# Fitting a two-helix minibinder to a nucleotidyltransferase

How do we bind a surface where acidic and basic side chains crowd around aromatic rings? Charges need partners to repay the cost of shedding water, while rings tend to prefer nonpolar company. That is the problem a nucleotidyltransferase family protein poses for our 64-residue minibinder.

Here is the target: MRERFLEIALANPVVATIVDRAPKLGLPEWYLTAGGLFQTVWNHIDGRDLGAGIKDYDLFYFDAGHLSYDAEDRVIRSAAELFADVDADVEVRNEARVHLWYEQHFGIPGVPFTSCRDAIDHFASTTCCFGITKSAGGTVDVYAPHGYDDLFDMIVRPNPVLAPREVYEAKAARWRREWPALTVEPWPETLT

And here is the starting binder: NSRLRSELRRELMREFIAFMRALRAAFERLKAESPGISKEVEEEFDEFMDDLYDEFQGLIYELR

Folding the sequences together gives this model.
Amino acid sequence: MRERFLEIALANPVVATIVDRAPKLGLPEWYLTAGGLFQTVWNHIDGRDLGAGIKDYDLFYFDAGHLSYDAEDRVIRSAAELFADVDADVEVRNEARVHLWYEQHFGIPGVPFTSCRDAIDHFASTTCCFGITKSAGGTVDVYAPHGYDDLFDMIVRPNPVLAPREVYEAKAARWRREWPALTVEPWPETLT
Amino acid sequence: NSRLRSELRRELMREFIAFMRALRAAFERLKAESPGISKEVEEEFDEFMDDLYDEFQGLIYELR
């Protein structure tokens, strides 16, 4: 399944281009992740153009030594230049900053992520937890902590570890409108 | 609609980043015209920029 996932994902020319060029940014612990990966696979299963309906491609990096806005903006500018000829939005974010705004916004203790893998572990759906990176030696690697079965079976499954129920339900509803073959698993009932 | 929601989110991101860059540019002009600006004032501005970006990140998270 790993080889098939990677073959399908890299057949999307935007994905292939990001993975090929991203090492030039010199970003620590970077992963291409989220919608650009799992939506490419869903398009393949549905027999659509691989990039159909994909708006954003998420490029995570992890730099706990440079948490200022100005540091992230320099990375954003460099990525915008590197991908200027790509017909897609490539969003770049330092996942080491998430706890800074999360605690302030939600009024609960922020839990710092320890890596981009840790950030991926906290997505609203386990079906969506994938990352692709490329080592300095040119080896492409895949992070898939929940395996590939739900993705290829078109099952959307909740991940109740950070995101609220409403975020999961809204995302799942939007995805099912675009990919009608999806089966959406319900949010687990709360024990009180 | 999810297409409209995604387009709104991207527009807000673009407009906000442009605003942040305009604030930085304005402060750099002030520093160039007023070389007596203290290090404490520079640090307070940088902290304000970080706080403003964090407020926006929370808002955008709600729109994802």

Every structure and binding outcome here is a computer prediction, with nothing measured. We compare each mutant with its parent, the best design so far, and keep its mutations only if it does better.

## 1. M13A

We begin in the binder's first helix, shortening M13, which only grazes the target's E91 and R93. Predicted affinity falls far below the parent's.

The mutant has no reliably modelled pose. Such light contacts hardly explain so large a loss, though a long side chain may fill space that alanine leaves empty.

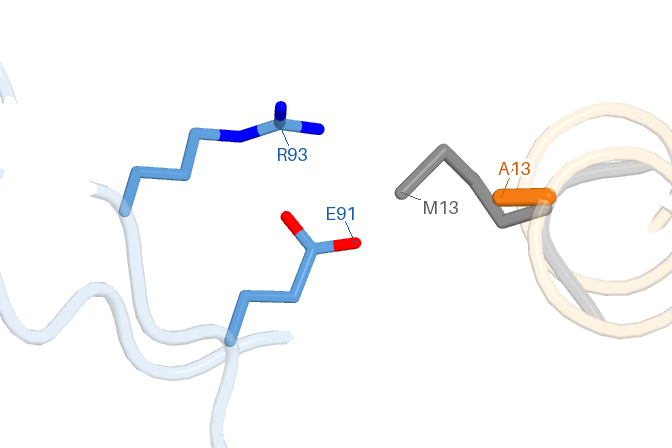
M13A laid onto the parent's pose, with the old side chain gray, the new one orange, and target residues E91 and R93 blue. Dashes in these pictures mark polar contacts in a single prediction; a bond that most other predictions lack is treated as absent in the text.

## 2. G58L

In the second helix, leucine replaces G58, whose backbone hydrogen-bonds to the target's H105. Carrying G58L, the binder is expected to attach less firmly.

Its placement becomes uncertain. With the backbone so near the target, there is probably little room for leucine.

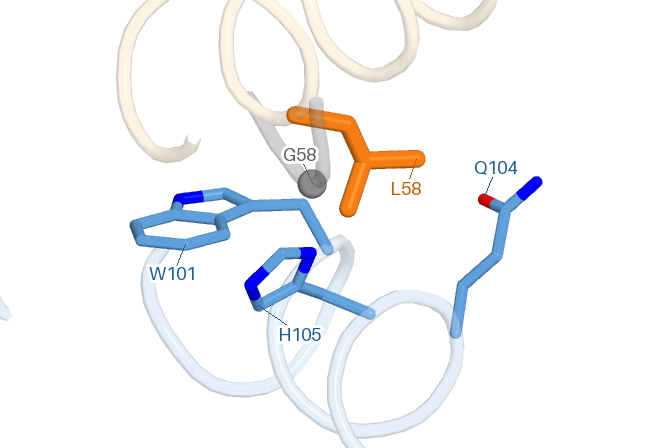
G58L beside target residues W101, Q104 and H105.

## 3. Q57L

Next door, leucine replaces Q57, which rests against the target's W101. With Q57L, the predicted interaction is reinforced, and we have a new parent.

L57 lies against the same ring. Leucine likely suits that nonpolar face better, since it has no amide to pull out of water.

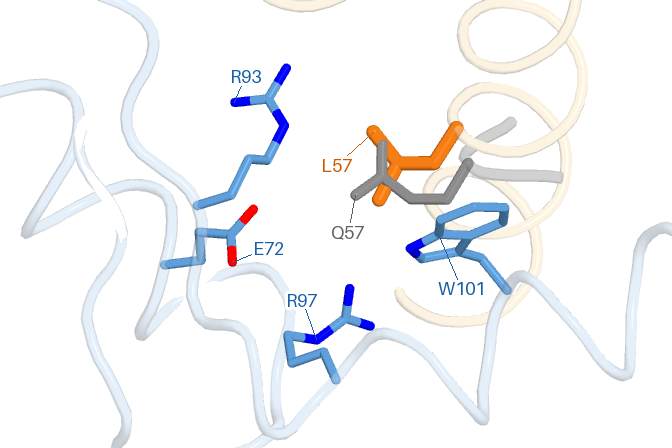
Q57L among target residues E72, R93, R97 and W101.

## 4. L59N

Now we put asparagine in place of L59, which just brushes the target's H105. The affinity prediction shows a steep decline from the parent.

No dependable pose emerges, and that faint contact does not tell us why. Perhaps leucine supports the binder's own fold, whereas asparagine is polar and a poor helix former.

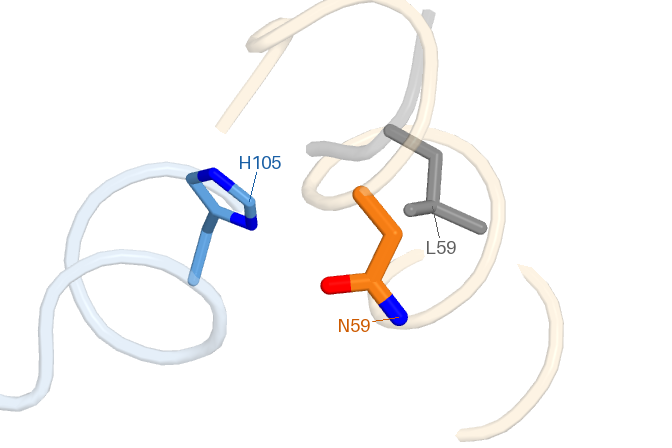
L59N overlaid on the parent's pose, near target residue H105.

## 5. R9A

Back in the first helix, alanine replaces R9, which forms salt bridges with the target's D56 and E91. With R9A, we expect the binder to hold far less firmly.

The mutant cannot be placed with confidence. Arginine probably anchors this helix to the acidic patch, and alanine has neither the charge nor the reach.

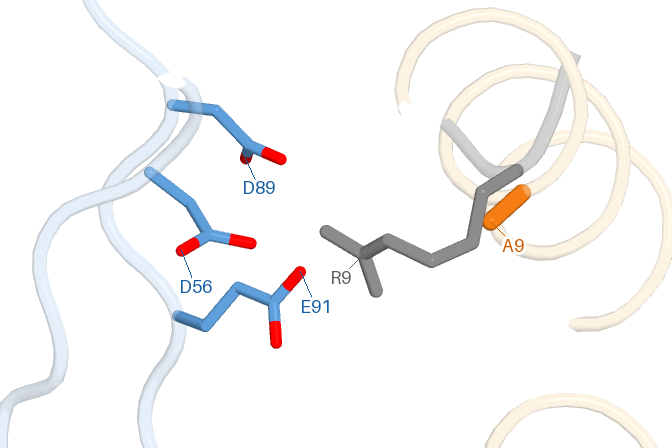
R9A laid onto the parent's pose, facing target residues D56, D89 and E91.

## 6. E62A

Late in the second helix, we trim E62, which leans on the target's H105 and hydrogen-bonds to it. Due to E62A, the modelled interaction is undermined.

A62 scarcely reaches the histidine, so the lost bond and packing are the likely cost. The binder's R64 also ceases to sit near the target's like-charged K171, but any relief seems insufficient.

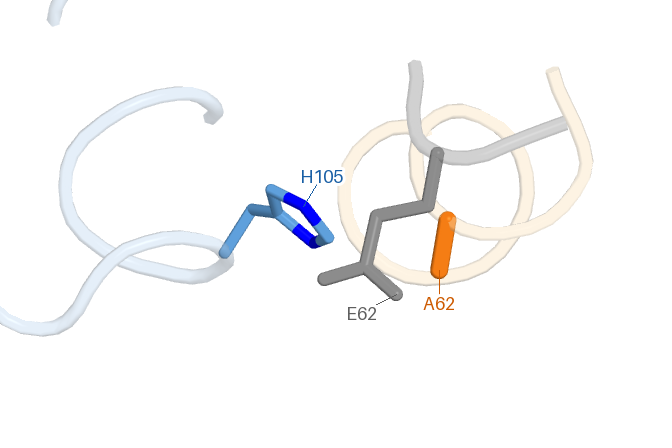
E62A next to target residue H105.

## 7. Y61R

Here arginine replaces Y61, which nestles against the target's W101, F106 and V167. Computed affinity drops sharply from the parent's.

We get no trustworthy pose. This hydrophobic cluster presumably welcomes an aromatic ring and offers little compensation for burying a charge.

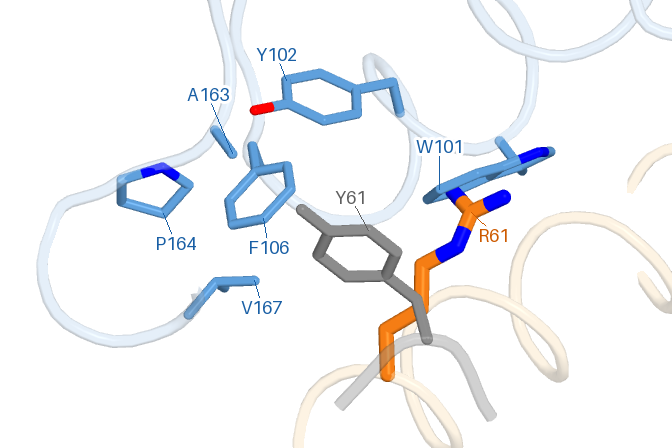
Y61R overlaid on the parent's pose, with target residues including W101, F106 and V167.

## 8. S2D

Near the binder's amino terminus, aspartate replaces S2, which has no consistent target contact. Carrying S2D, the binder is predicted to attach more firmly, so we keep the mutation.

D2 settles against the target's R174 and forms a salt bridge with its R177. The gain plausibly comes from giving this basic patch an opposite charge.

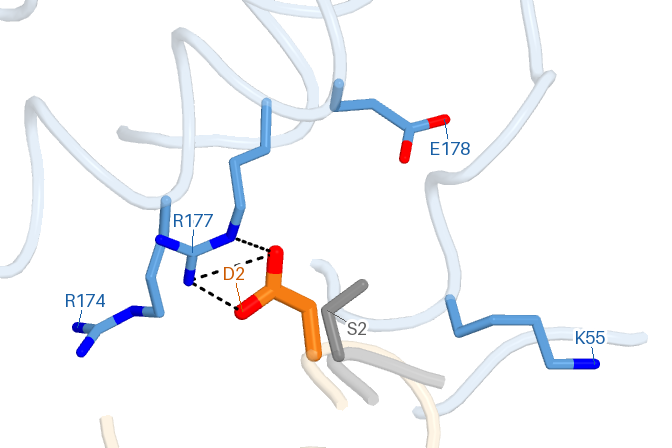
S2D with target residues K55, R174, R177 and E178.

## 9. I17L

Midway along the first helix, I17 lightly touches the target's Y69 and D73, and we swap it for its isomer. The swap strengthens the predicted interaction, and this mutant becomes the parent.

L17 skims the same residues and also the target's I76. These slight contacts leave the cause open; leucine's shape or its greater preference for helices may help.

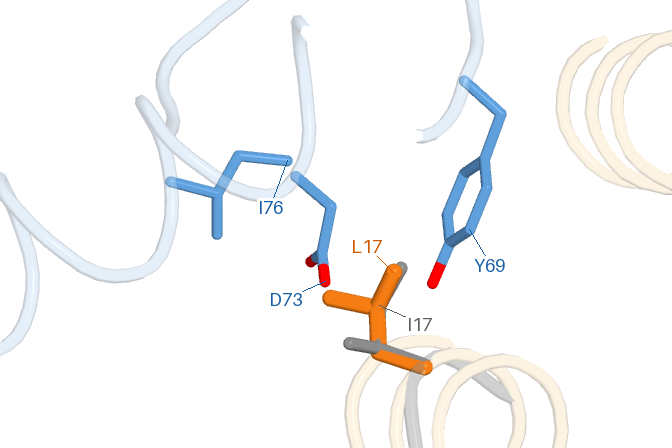
I17L near target residues Y69, D73 and I76.

## 10. R21Y

One turn along, tyrosine replaces R21, which pairs with the target's D73 while lying against its like-charged R77. The forecast for affinity is a large decline from the parent.

Y21 only grazes R77, and the D73 bridge is gone. So is the bridge from binder R24 to target D70, along with the like-charge approaches of binder R5 and D46 to target R174 and D70, respectively. That spread suggests R21 helps position the whole binder.

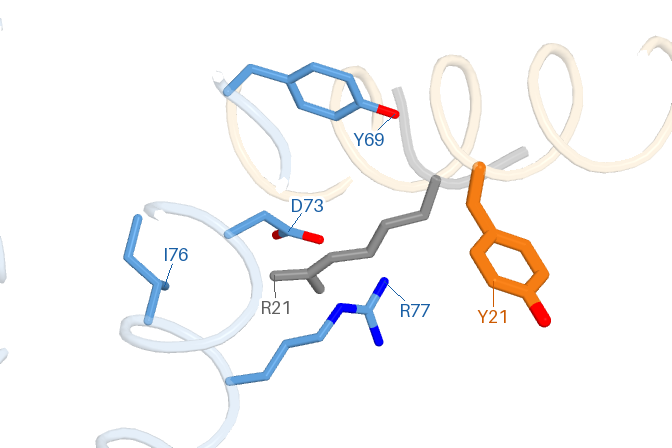
R21Y with target residues Y69, D73, I76 and R77.

## 11. D54N

In the second helix, we neutralize D54, which forms a salt bridge with the target's R97 and sits against its L100 and W101. Carrying D54N, the binder is expected to attach about as firmly, so the parent stays.

N54 keeps the packing and hydrogen-bonds to R97. A neutral polar partner apparently serves as well as a charged one.

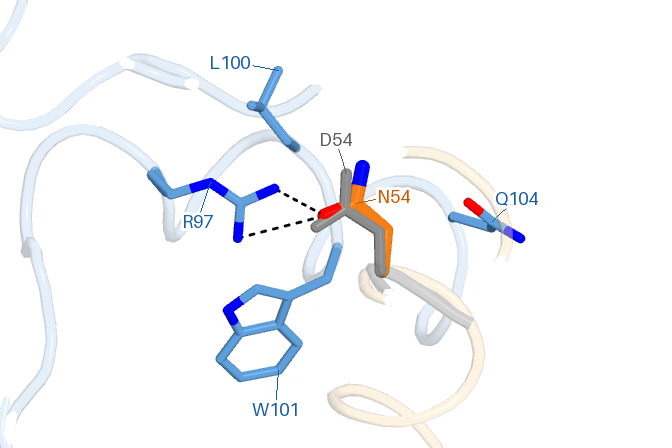
D54N among target residues R97, L100, W101 and Q104.

## 12. D54N/R64K

Now we combine that mutation opposite the target's R97 with lysine at the binder's last position. There, R64 bridges to the target's D58 and E91, lies near its K171, and makes a backbone hydrogen bond with its R174. With D54N/R64K, the computed interaction is reinforced, and both mutations go forward.

N54 behaves as before. K64 keeps the bridges and backbone bond, adds a bridge to the target's D56, and no longer crowds K171. Since D54N alone made little difference, lysine's fit among the acids probably supplies the gain, though we never see R64K by itself.

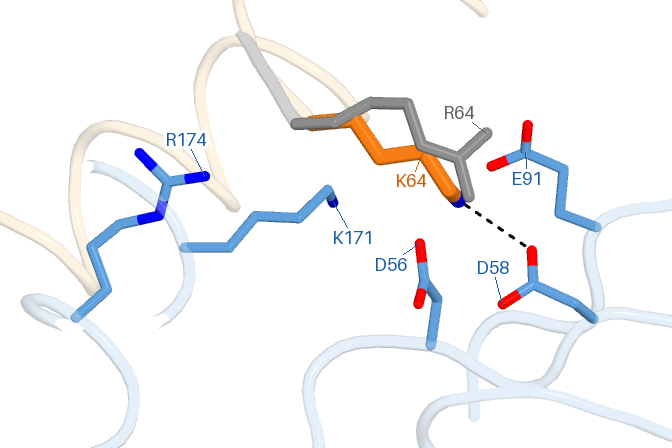
R64K with target residues D56, D58, E91, K171 and R174.

## 13. M13R

We return to M13, now in faint contact with the target's R93, and try arginine. Predicted affinity shows no real departure from the parent, and methionine stays.

R13 forms salt bridges with the target's D89 and E91 and rests on the latter, but also approaches its positive R93. Attraction may be offset by repulsion and the cost of shedding water. Recalling alanine, we might infer that size matters more here than charge.

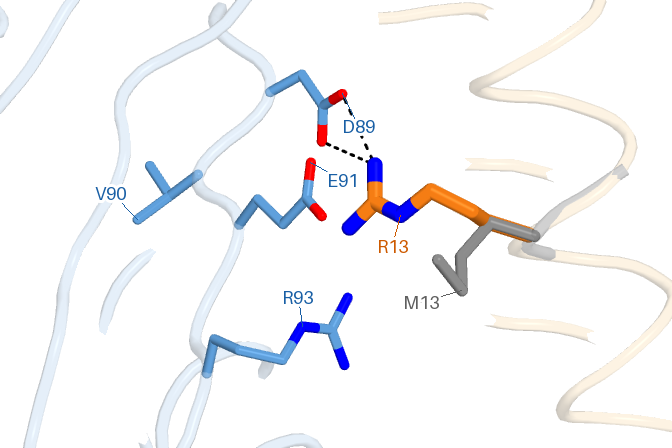
M13R beside target residues D89, V90, E91 and R93.

## 14. D51E

In the second helix, we lengthen D51, whose backbone hydrogen-bonds to the target's Q104. With D51E, the binder is predicted to hold about equally well, and we retain the parent.

E51 makes no lasting target contact, suggesting that the backbone bond contributes little.

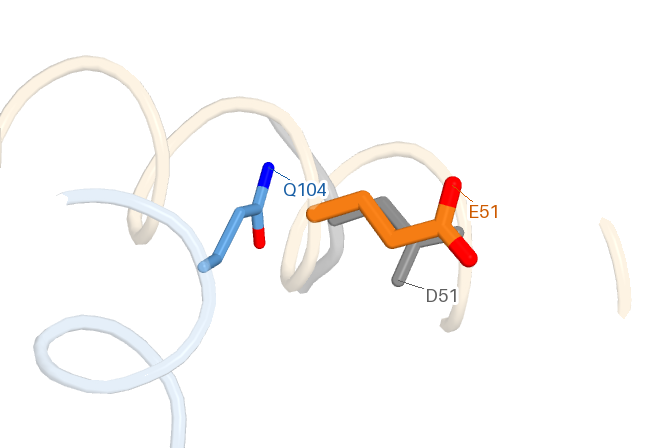
D51E near target residue Q104.

## 15. D51N

Starting again from D51 and its backbone bond to the target's Q104, we remove the charge. D51N leaves the modelled interaction essentially undisturbed, so aspartate remains.

N51 also lacks a steady partner. Neither exact length nor charge seems important here.

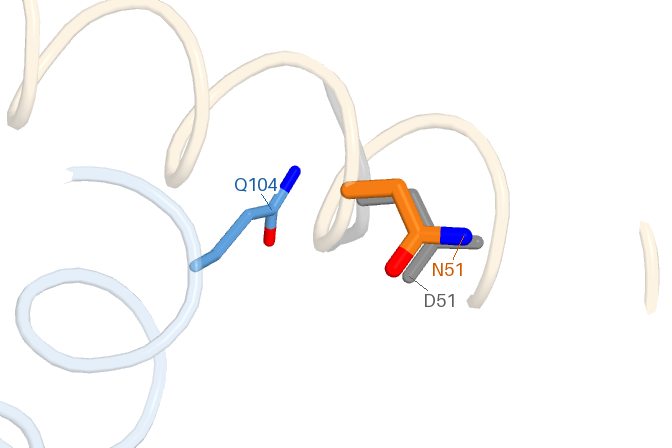
D51N near target residue Q104.

## What this target asks of a binder

Our best design carries S2D/I17L/D54N/Q57L/R64K. It is predicted to bind far better than the start, with a confidently modelled interface.

Here is its sequence: NDRLRSELRRELMREFLAFMRALRAAFERLKAESPGISKEVEEEFDEFMDDLYNEFLGLIYELK

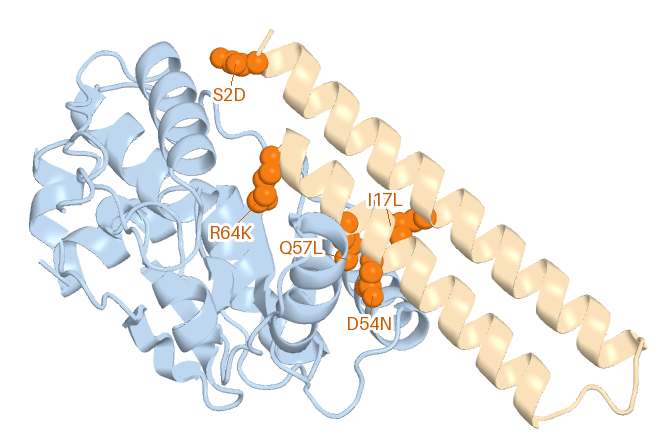
The final complex, with the target pale blue, the binder pale orange, and side chains that differ from the start as orange spheres.

The predictions favor charges matched patch by patch. The binder's R9 and K64 meet the target's acidic cluster of D56, D58 and E91. Binder R21 and R24 pair with target D73 and D70, and an acid at binder position 2 meets target R177.

Around the target's W101 and F106, they favor nonpolar packing from the binder's L57 and aromatic Y61, with tiny G58 and hydrogen-bonding E62 addressing the target's H105. The binder's M20, M49 and Y53 cover the target's Y69, though no mutant tests them. Binder position 13 appears to need a long side chain, 17 prefers leucine to isoleucine, and 51 and 54 tolerate conservative polar changes.

They argue against removing the binder's arginines at 9 or 21, adding bulk at 58, putting charge at 61, or cutting 13 or 62 back to alanine. They also favor keeping leucine at 59, a reminder that a residue can matter even when it hardly meets the target.